The target is a ribosome hibernation promotion factor from Spirochaetota, a member of a family that holds bacterial ribosomes inactive during stress. Its sequence, which may be one domain of the protein, is: MTVRGIRYNPSDETREFLDKKLQKLQFAEGYLHDLDIVMTRETEGQGFHLDAKLHFSWGTIKMVSYDCYELYEGIELLTDKIEATARKEKSKIKEH

The site runs along a helix rich in charged and polar side chains and takes in the neighboring loops and strands. The binder is a nanobody of 112 residues, which starts as: EVQLVESGGGLVQAGGSLRLSCVASGIGIRFAIMAWYRQPPGNERDWVATIGFLTIDYADSVKGRFTVSRDNAKNTLYLQMNSLEPEDTATYYCWDDLNKIWGQGTLVTVSS

The predicted pose of the binder on its target:
């Protein structure tokens, strides 16, 4: 599991905020094998492109992304998308 | 059904080392924000260290001497305590931030 920046080095405050938001993934610990997050500062303007790659224990890979101007708002919305994606994938397995 | 169980406390000479363990059950710890606190005899509970997925932070009084870590496969949080001083004598508690749960504590006594 990784978190990295491109043209951006996350501050301690940013890392702490992300830690707090990732706690909501506790429900998925048993089946979300890998989570990679990339925060890319745009070359023009002040925005960010946020990417997450979810790797599930049954082999499925899901990608989610979010574009934002306000980094902390973007992190919150990205982690909401990660949570929703993980819940949806778990629901598919139970139906089978 | 969430439980935290500390162990590894005991009597140790000043300058010695101990490793405390906190085994979690009912939750996974991979994404958890967890902490160690300690309560010296007759005093309030003091923060020692916090570990999240991306961050680790220490109280100034233990920085450089104590190391917090976790083993996700064993669902266990650790506190490695080196260069122990008599002032480190306390009951050590494990804390899970999301569920607001304490362990029962493990007593560490450091003799001079």
């Amino acid at each position: 599991m990784t978190v990295r920046g491109i043209r951006y080095n996350p501050s301690d405050e940013t890392r702490e905020f992300l830690d707090k938001k990732l706690q909501k993934l506790q429900f998925a610990e048993g089946y979300l094998h890998d989570l990679d997050i990339v925060m890319t500062r745009e070359t023009e303007g002040q925005g960010f492109h946020l990417d997450a790659k979810l790797h599930f224990s049954w082999g499925t890979i899901k990608m989610v992304s979010y574009d934002c101007y306000e980094l902390y708002e973007g992190i919150e919305l990205l982690t909401d998308k990660i949570e929703a994606t993980a819940r949806k994938e778990k629901s598919k397995i139970k139906e089978h | 059904e969430v439980q935290l169980v500390e162990s590894g406390g005991g009597l140790v000479q000043a300058g010695g080392s101990l490793r405390l363990s906190c085994v979690a059950s009912g939750i996974g710890i991979r994404f958890a924000i967890m902490a160690w606190y300690r309560q010296p005899p007759g005093n309030e509970r003091d923060w020692v260290a916090t570990i999240g997925f991306l961050t680790i932070d220490y109280a100034d009084s233990v920085k450089g001497r104590f190391t917090v870590s976790r083993d996700n496969a064993k669902n266990t949080l650790y506190l490695q305590m080196n260069s122990l001083e008599p002032e480190d004598t306390a009951t050590y508690y494990c804390w899970d931030d999301l569920n607001k749960i304490w362990g029962q504590g493990t007593l560490v006594t450091v003799s001079s």

All structures and binding outcomes described here come from computation, not from measurement. Residues are numbered sequentially along each chain, without an antibody numbering scheme. Mutations are always in the binder, and each variant is made from and compared with the reference, the best design up to that point.

In the starting model, the binder's CDR1 lies against the target from Asp19 to His33. CDR2 sits around target Asp19, and CDR3 reaches target Gln23 and Gln26.

The variant F53Y/T55H/N99R is predicted to bind more tightly than the starting design. In CDR2, Tyr53 keeps the backbone hydrogen bond to target Asp19, adds packing against target Leu22 and Leu35, and hydrogen-bonds to the Leu35 backbone. His55 gives up the threonine's side-chain bond to target Asp19 but bonds to Glu16 and rests on Asp12. In CDR3, Arg99 forms a hydrogen bond with target Gln26, which the shorter asparagine only grazed. Binder Ile27 and Arg30 each give up a contact. The gain cannot be apportioned from this variant, and all three mutations enter the reference.

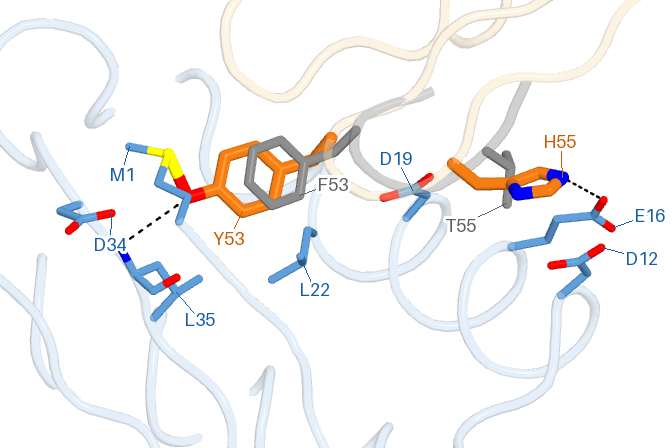
F53Y and T55H near target Asp12, Glu16, Asp19, Leu22 and Leu35, with old side chains in gray, new ones in orange and target residues in blue. Dashes in these pictures mark polar contacts in a single prediction; the text counts only contacts that most of the models share.

F31K is computed to be strongly unfavorable. In the reference, Phe31 of CDR1 lies against target Leu25, Glu29, Leu32 and Leu35, and with lysine there the complex cannot be modelled reliably. A charged, flexible chain is probably a poor substitute for a ring among leucines, even with a glutamate nearby.

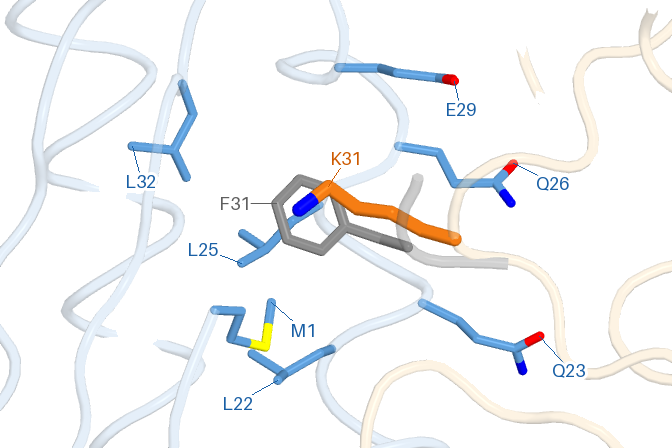
F31K among target Leu22, Leu25, Glu29 and Leu32.

Y53D/L54R/L98F is predicted to bind far more weakly, and no dependable binding mode emerges. Binder Tyr53 and Leu54 normally cover nonpolar target residues, including Val3, Leu18, Leu22 and Leu35. Placing charges there is a likelier cause than changing the peripheral Leu98, though the three are not separated.

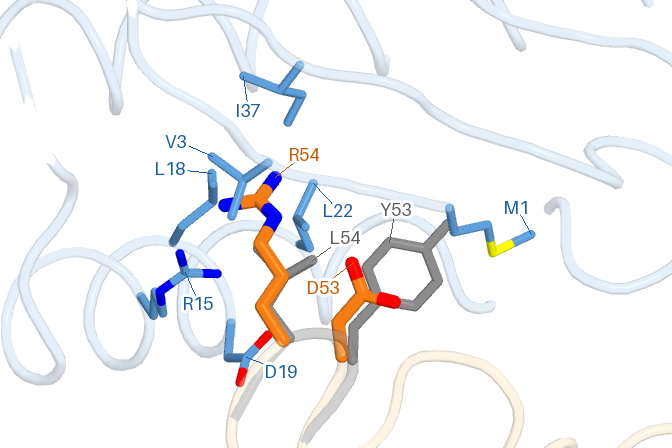
Y53D and L54R, laid onto the reference pose, near target Val3, Arg15, Leu18, Asp19 and Leu22.

With G28N/L54K/R99H, predicted binding is much weaker and the nanobody's placement becomes uncertain. Lys54 would bring a charge to target Val3 and Leu18, and His99 may be too short to reach target Gln26 as arginine does. Binder Gly28 has little contact to lose, but its flexibility could matter to the loop.

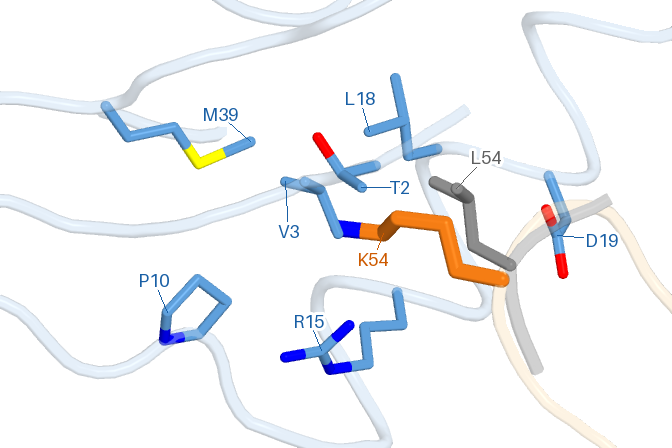
L54K, laid onto the reference pose, near target Val3, Arg15, Leu18 and Asp19.

The single mutation D97L is computed to be highly unfavorable. Asp97 in CDR3 forms a salt bridge with target Lys20, whereas leucine merely brushes target Gln23. The effect spreads: binder Tyr53 loses its hold on target Leu22 and the Leu35 backbone, and binder Phe31 trades target Leu32 for Gln26, while binder Arg30 regains a bond to the Leu32 backbone. A nonpolar group seems ill suited to this polar stretch of helix.

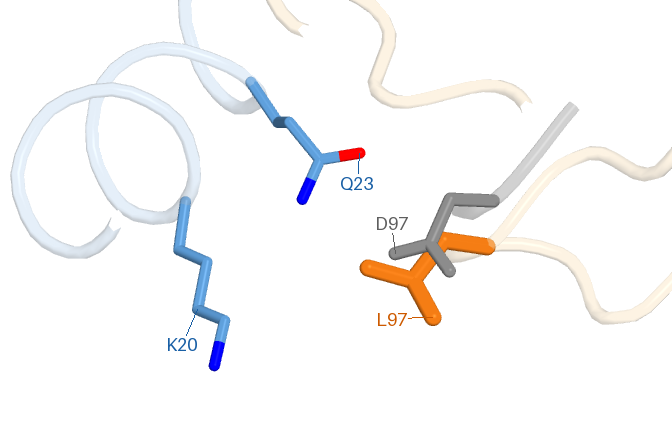
D97L beside target Lys20 and Gln23.

R30F/G52N/H55S is predicted to bind much more weakly, with no trustworthy model of the complex. Phenylalanine cannot reproduce the hydrogen bond from binder Arg30 to the backbone of target His33. Ser55 offers less reach toward target Asp12 and Glu16, and Asn52 adds bulk near target Asp19. Any of these could contribute.

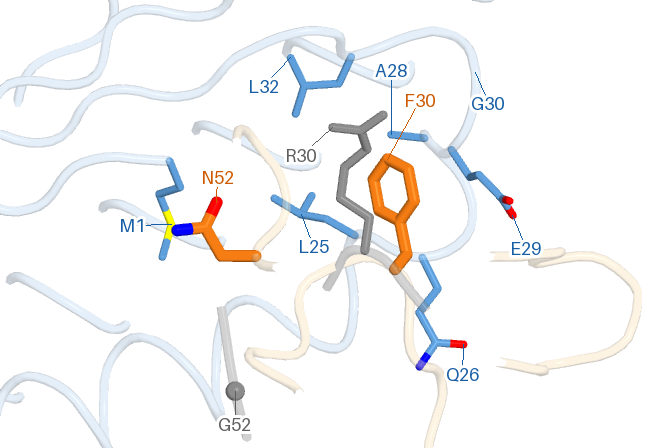
R30F and G52N, with target Leu25, Gln26, Glu29 and Leu32.

L54G leaves predicted binding essentially unchanged. Glycine loses the leucine's packing on target Val3, Leu18 and Asp19 but retains the backbone hydrogen bond to Asp19. The main chain may therefore supply much of what this position contributes. The reference keeps Leu54.

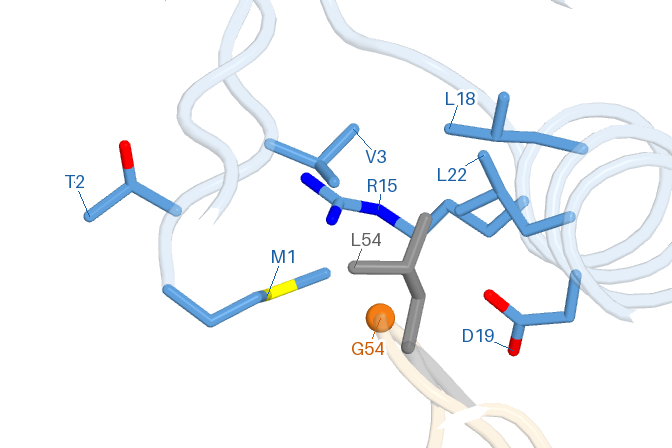
L54G facing target Val3, Leu18 and Asp19.

G28S/L54D/L98I is computed to be very unfavorable and yields no reliable pose. Binder Gly28 and Leu98 make only glancing contacts, whereas Asp54 would put a carboxylate beside target Asp19 and against Val3 and Leu18. Since glycine is tolerated at position 54, an added charge is a more plausible problem than lost packing, although it is never tested alone.

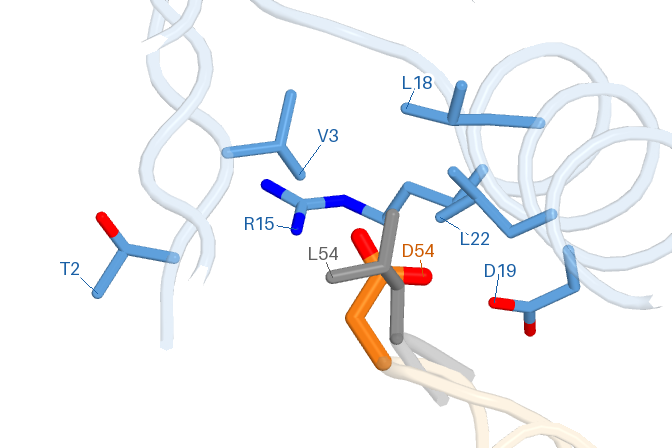
L54D, laid onto the reference pose, near target Val3, Arg15, Leu18 and Asp19.

For L98W, binding is predicted to be about the same. The indole spreads over target Gln23, Lys24 and Gln26, where leucine made little contact. Covering these flexible polar side chains apparently earns little, and the mutation is not retained.

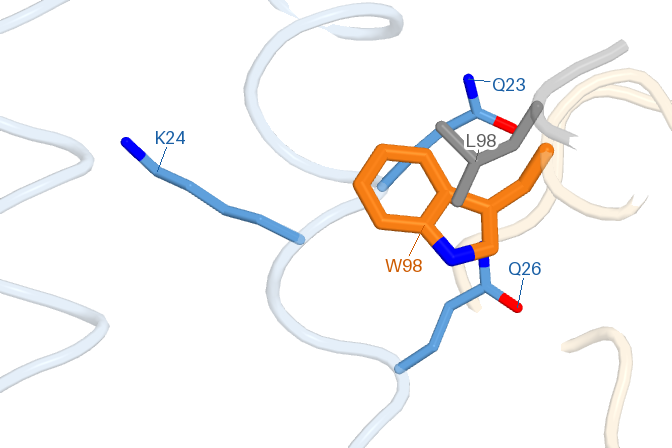
L98W against target Gln23, Lys24 and Gln26.

R30K/I33V/D57S is predicted to bind more tightly. Lys30 keeps the contacts with target Glu29 and hydrogen-bonds to the backbone of target Leu32 as well as His33. Binder Val33 reproduces the isoleucine's contacts with target Asp19, Lys20 and Gln23. In CDR2, Ser57 removes a negative charge that sat close to target Glu16. Relief of that repulsion and better backbone bonding are both plausible sources of the gain, and the three mutations are carried forward together.

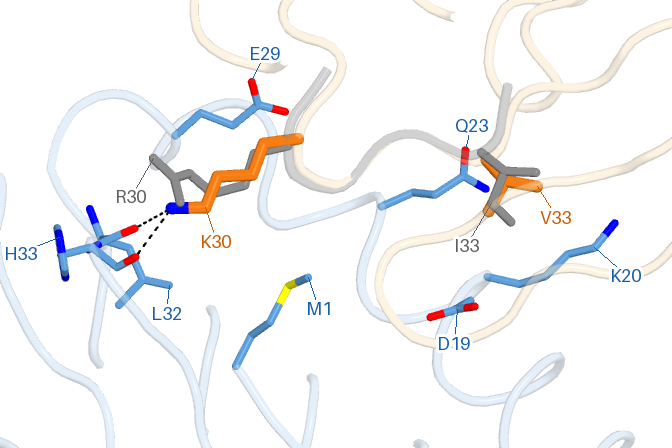
R30K and I33V, with target Asp19, Lys20, Gln23, Glu29, Leu32 and His33.

L54V is computed to be favorable. Valine keeps the packing on target Thr2, Val3, Leu18 and Asp19, preserves the backbone bond to Asp19, and adds contact with Arg15. Given that leucine did no better than glycine, the compact, branched side chain may simply fit this spot with less strain. This variant becomes the reference.

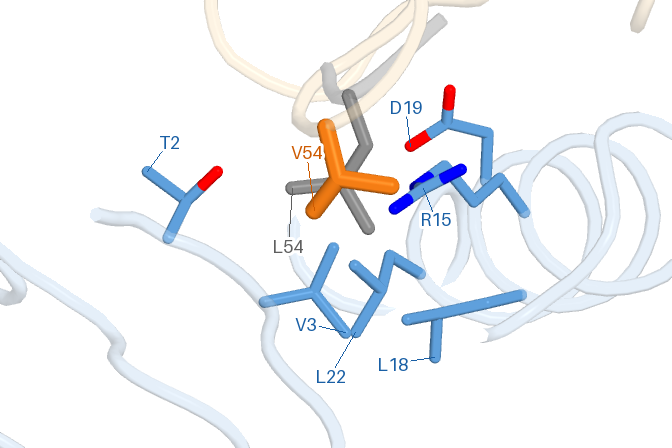
L54V among target Thr2, Val3, Arg15, Leu18 and Asp19.

Predicted binding is far weaker for F31I/Y53F/D97L, which cannot be placed on the target with confidence. It removes the binder's ring from target Leu25 and Leu32, deletes the hydroxyl directed at the target Leu35 backbone, and repeats a mutation already computed to be damaging alone. Binder Asp97 is only marginally in contact in this reference, so a broken salt bridge is not an evident explanation.

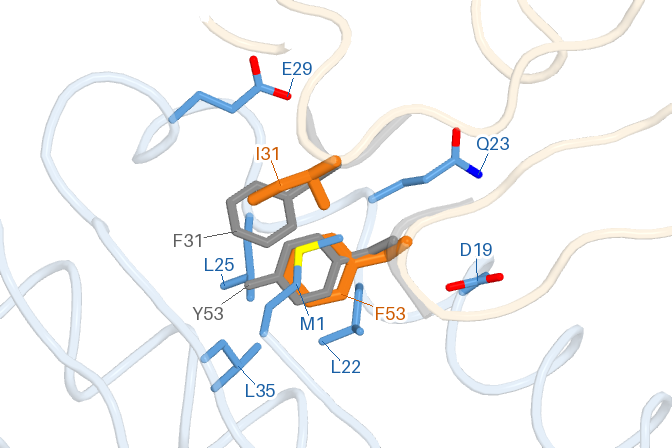
F31I and Y53F near target Leu22, Leu25, Glu29 and Leu35.

D97Q is computed to be roughly neutral. Glutamine forms a hydrogen bond to target Gln23, where the aspartate only skirts Lys20 and Gln23. Taken with the leucine result, this suggests that polarity matters more than charge at binder position 97. Asp97 stays.

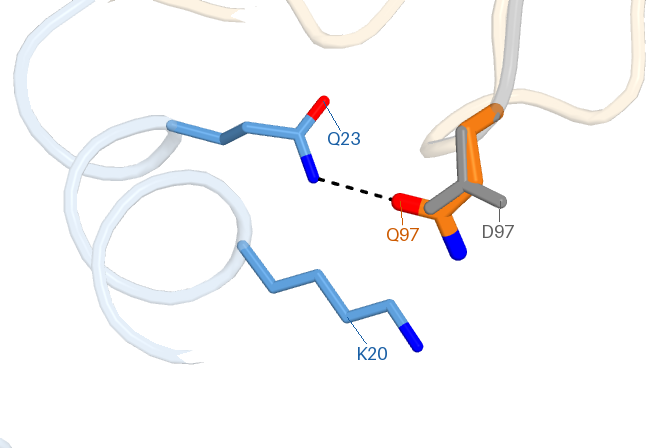
D97Q beside target Lys20 and Gln23.

V33I/V54A/H55T is predicted to bind more weakly. Ala54 gains a backbone bond to target Arg15 but no longer packs on Thr2, Leu18 or Asp19. Thr55 recovers its bond to target Asp19 and loses Asp12. Binder Ile33 adds contact with target Lys20, and binder Phe31 with target Leu35. Thinner coverage by CDR2 may outweigh these additions, though no one mutation can be blamed.

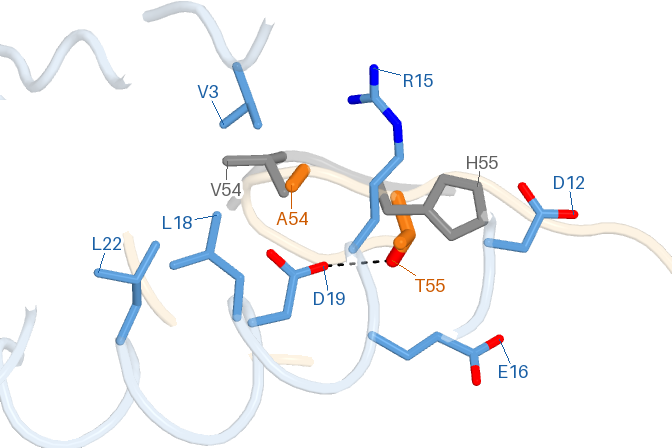
V54A and H55T near target Val3, Asp12, Arg15, Glu16, Leu18 and Asp19.

K30N is computed to be unfavorable. Asparagine retains the contacts with target Glu29 but loses the hydrogen bonds to the backbone of target Leu32 and His33. A new bond from binder Tyr53 to target Asp34 does not compensate. Lysine and arginine both reach that stretch of backbone, so the position appears to call for a long, positively charged donor.

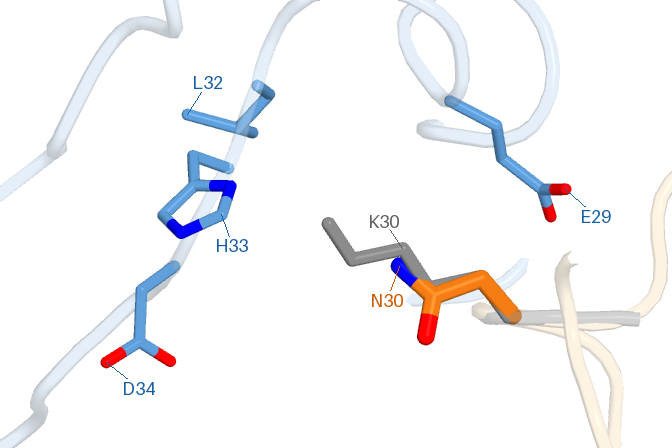
K30N near target Glu29, Leu32, His33 and Asp34.

With V33L/Y53S/L98W, the binder is predicted to bind more weakly. Ser53 keeps only its backbone bond to target Asp19, abandoning Thr2, Leu22 and Leu35. Binder Leu33 shifts from target Asp19 to Lys20. Trp98 again covers target Gln23, Lys24 and Gln26, and a few contacts appear elsewhere. As L98W alone was neutral in an earlier reference, the missing tyrosine is the leading suspect.

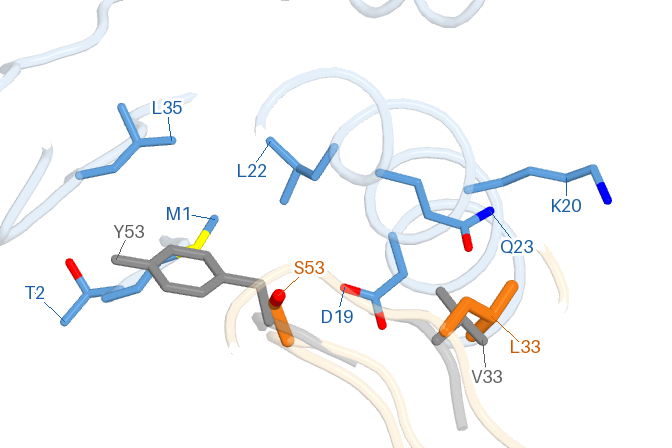
Y53S and V33L, with target Thr2, Asp19, Lys20, Leu22, Gln23 and Leu35.

F31G/V33A/G52S is computed to be severely unfavorable, leaving the binding mode unresolved. Gly31 strips away the ring that lies on target Leu25 and Leu32, and Ala33 offers less surface to target Asp19 and Gln23. The loss of CDR1 packing probably dominates, although binder Ser52 could also crowd target Asp19.

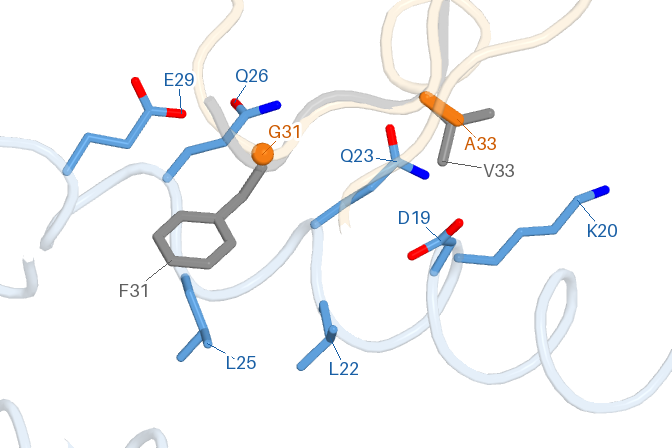
F31G and V33A, laid onto the reference pose, near target Asp19, Gln23, Leu25 and Glu29.

Y53F is predicted to bind more weakly. The ring still packs on target Leu22 and Leu35 and exchanges Thr2 for Met1, but the hydrogen bond to the Leu35 backbone disappears. Binder Val54 also loses touch with target Leu18. This mutation isolates the tyrosine hydroxyl, which appears to fix the ring against the target's strand.

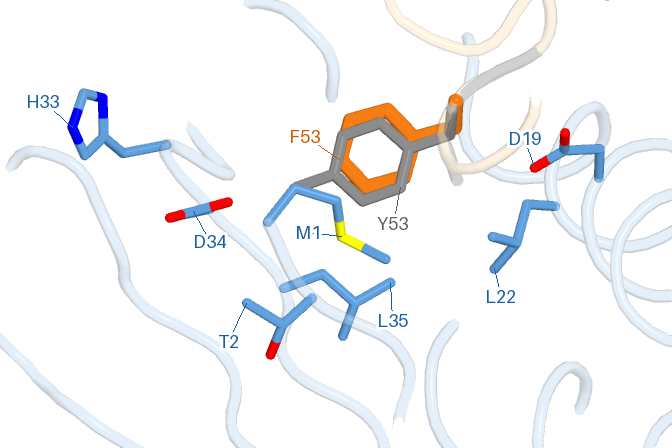
Y53F near target Met1, Thr2, Leu22 and Leu35.

The best design overall is the one completed by L54V, which carries R30K/I33V/F53Y/L54V/T55H/D57S/N99R. Its interface is modelled with confidence, and it is predicted to bind far more tightly than the starting nanobody. Its sequence is: EVQLVESGGGLVQAGGSLRLSCVASGIGIKFAVMAWYRQPPGNERDWVATIGYVHISYADSVKGRFTVSRDNAKNTLYLQMNSLEPEDTATYYCWDDLRKIWGQGTLVTVSS

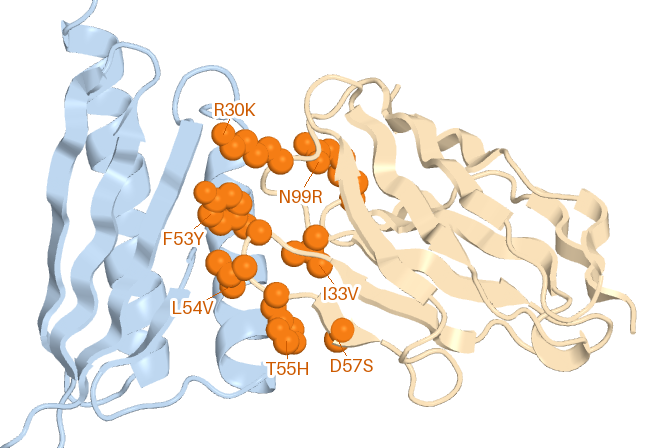
The whole final complex, with the target in pale blue, the binder in pale orange and the side chains that differ from the start as orange spheres.

The predictions favor a binder that sets aromatic rings on this target's leucines and hydrogen-bonds to the backbone beside them. Binder positions 30, 31 and 53 have the clearest support: a long basic side chain reaching the backbone of target Leu32 and His33, a phenylalanine on Leu25 and Leu32, and a tyrosine spanning Leu22 and Leu35 with its hydroxyl intact. At position 54 they favor a compact, uncharged side chain, with valine the best tried. Throughout the modelled complexes, the binder's backbone holds target Asp19, Gln23 and Glu29. Val33, His55, Ser57 and Arg99 belong to the preferred binder, but their individual worth is untested.

The predictions argue against a charge at binder position 31 and, less directly, at 53 and 54. They also disfavor a short side chain at 30 and a leucine in place of a polar residue at 97, while extra bulk at 98 brings no computed benefit.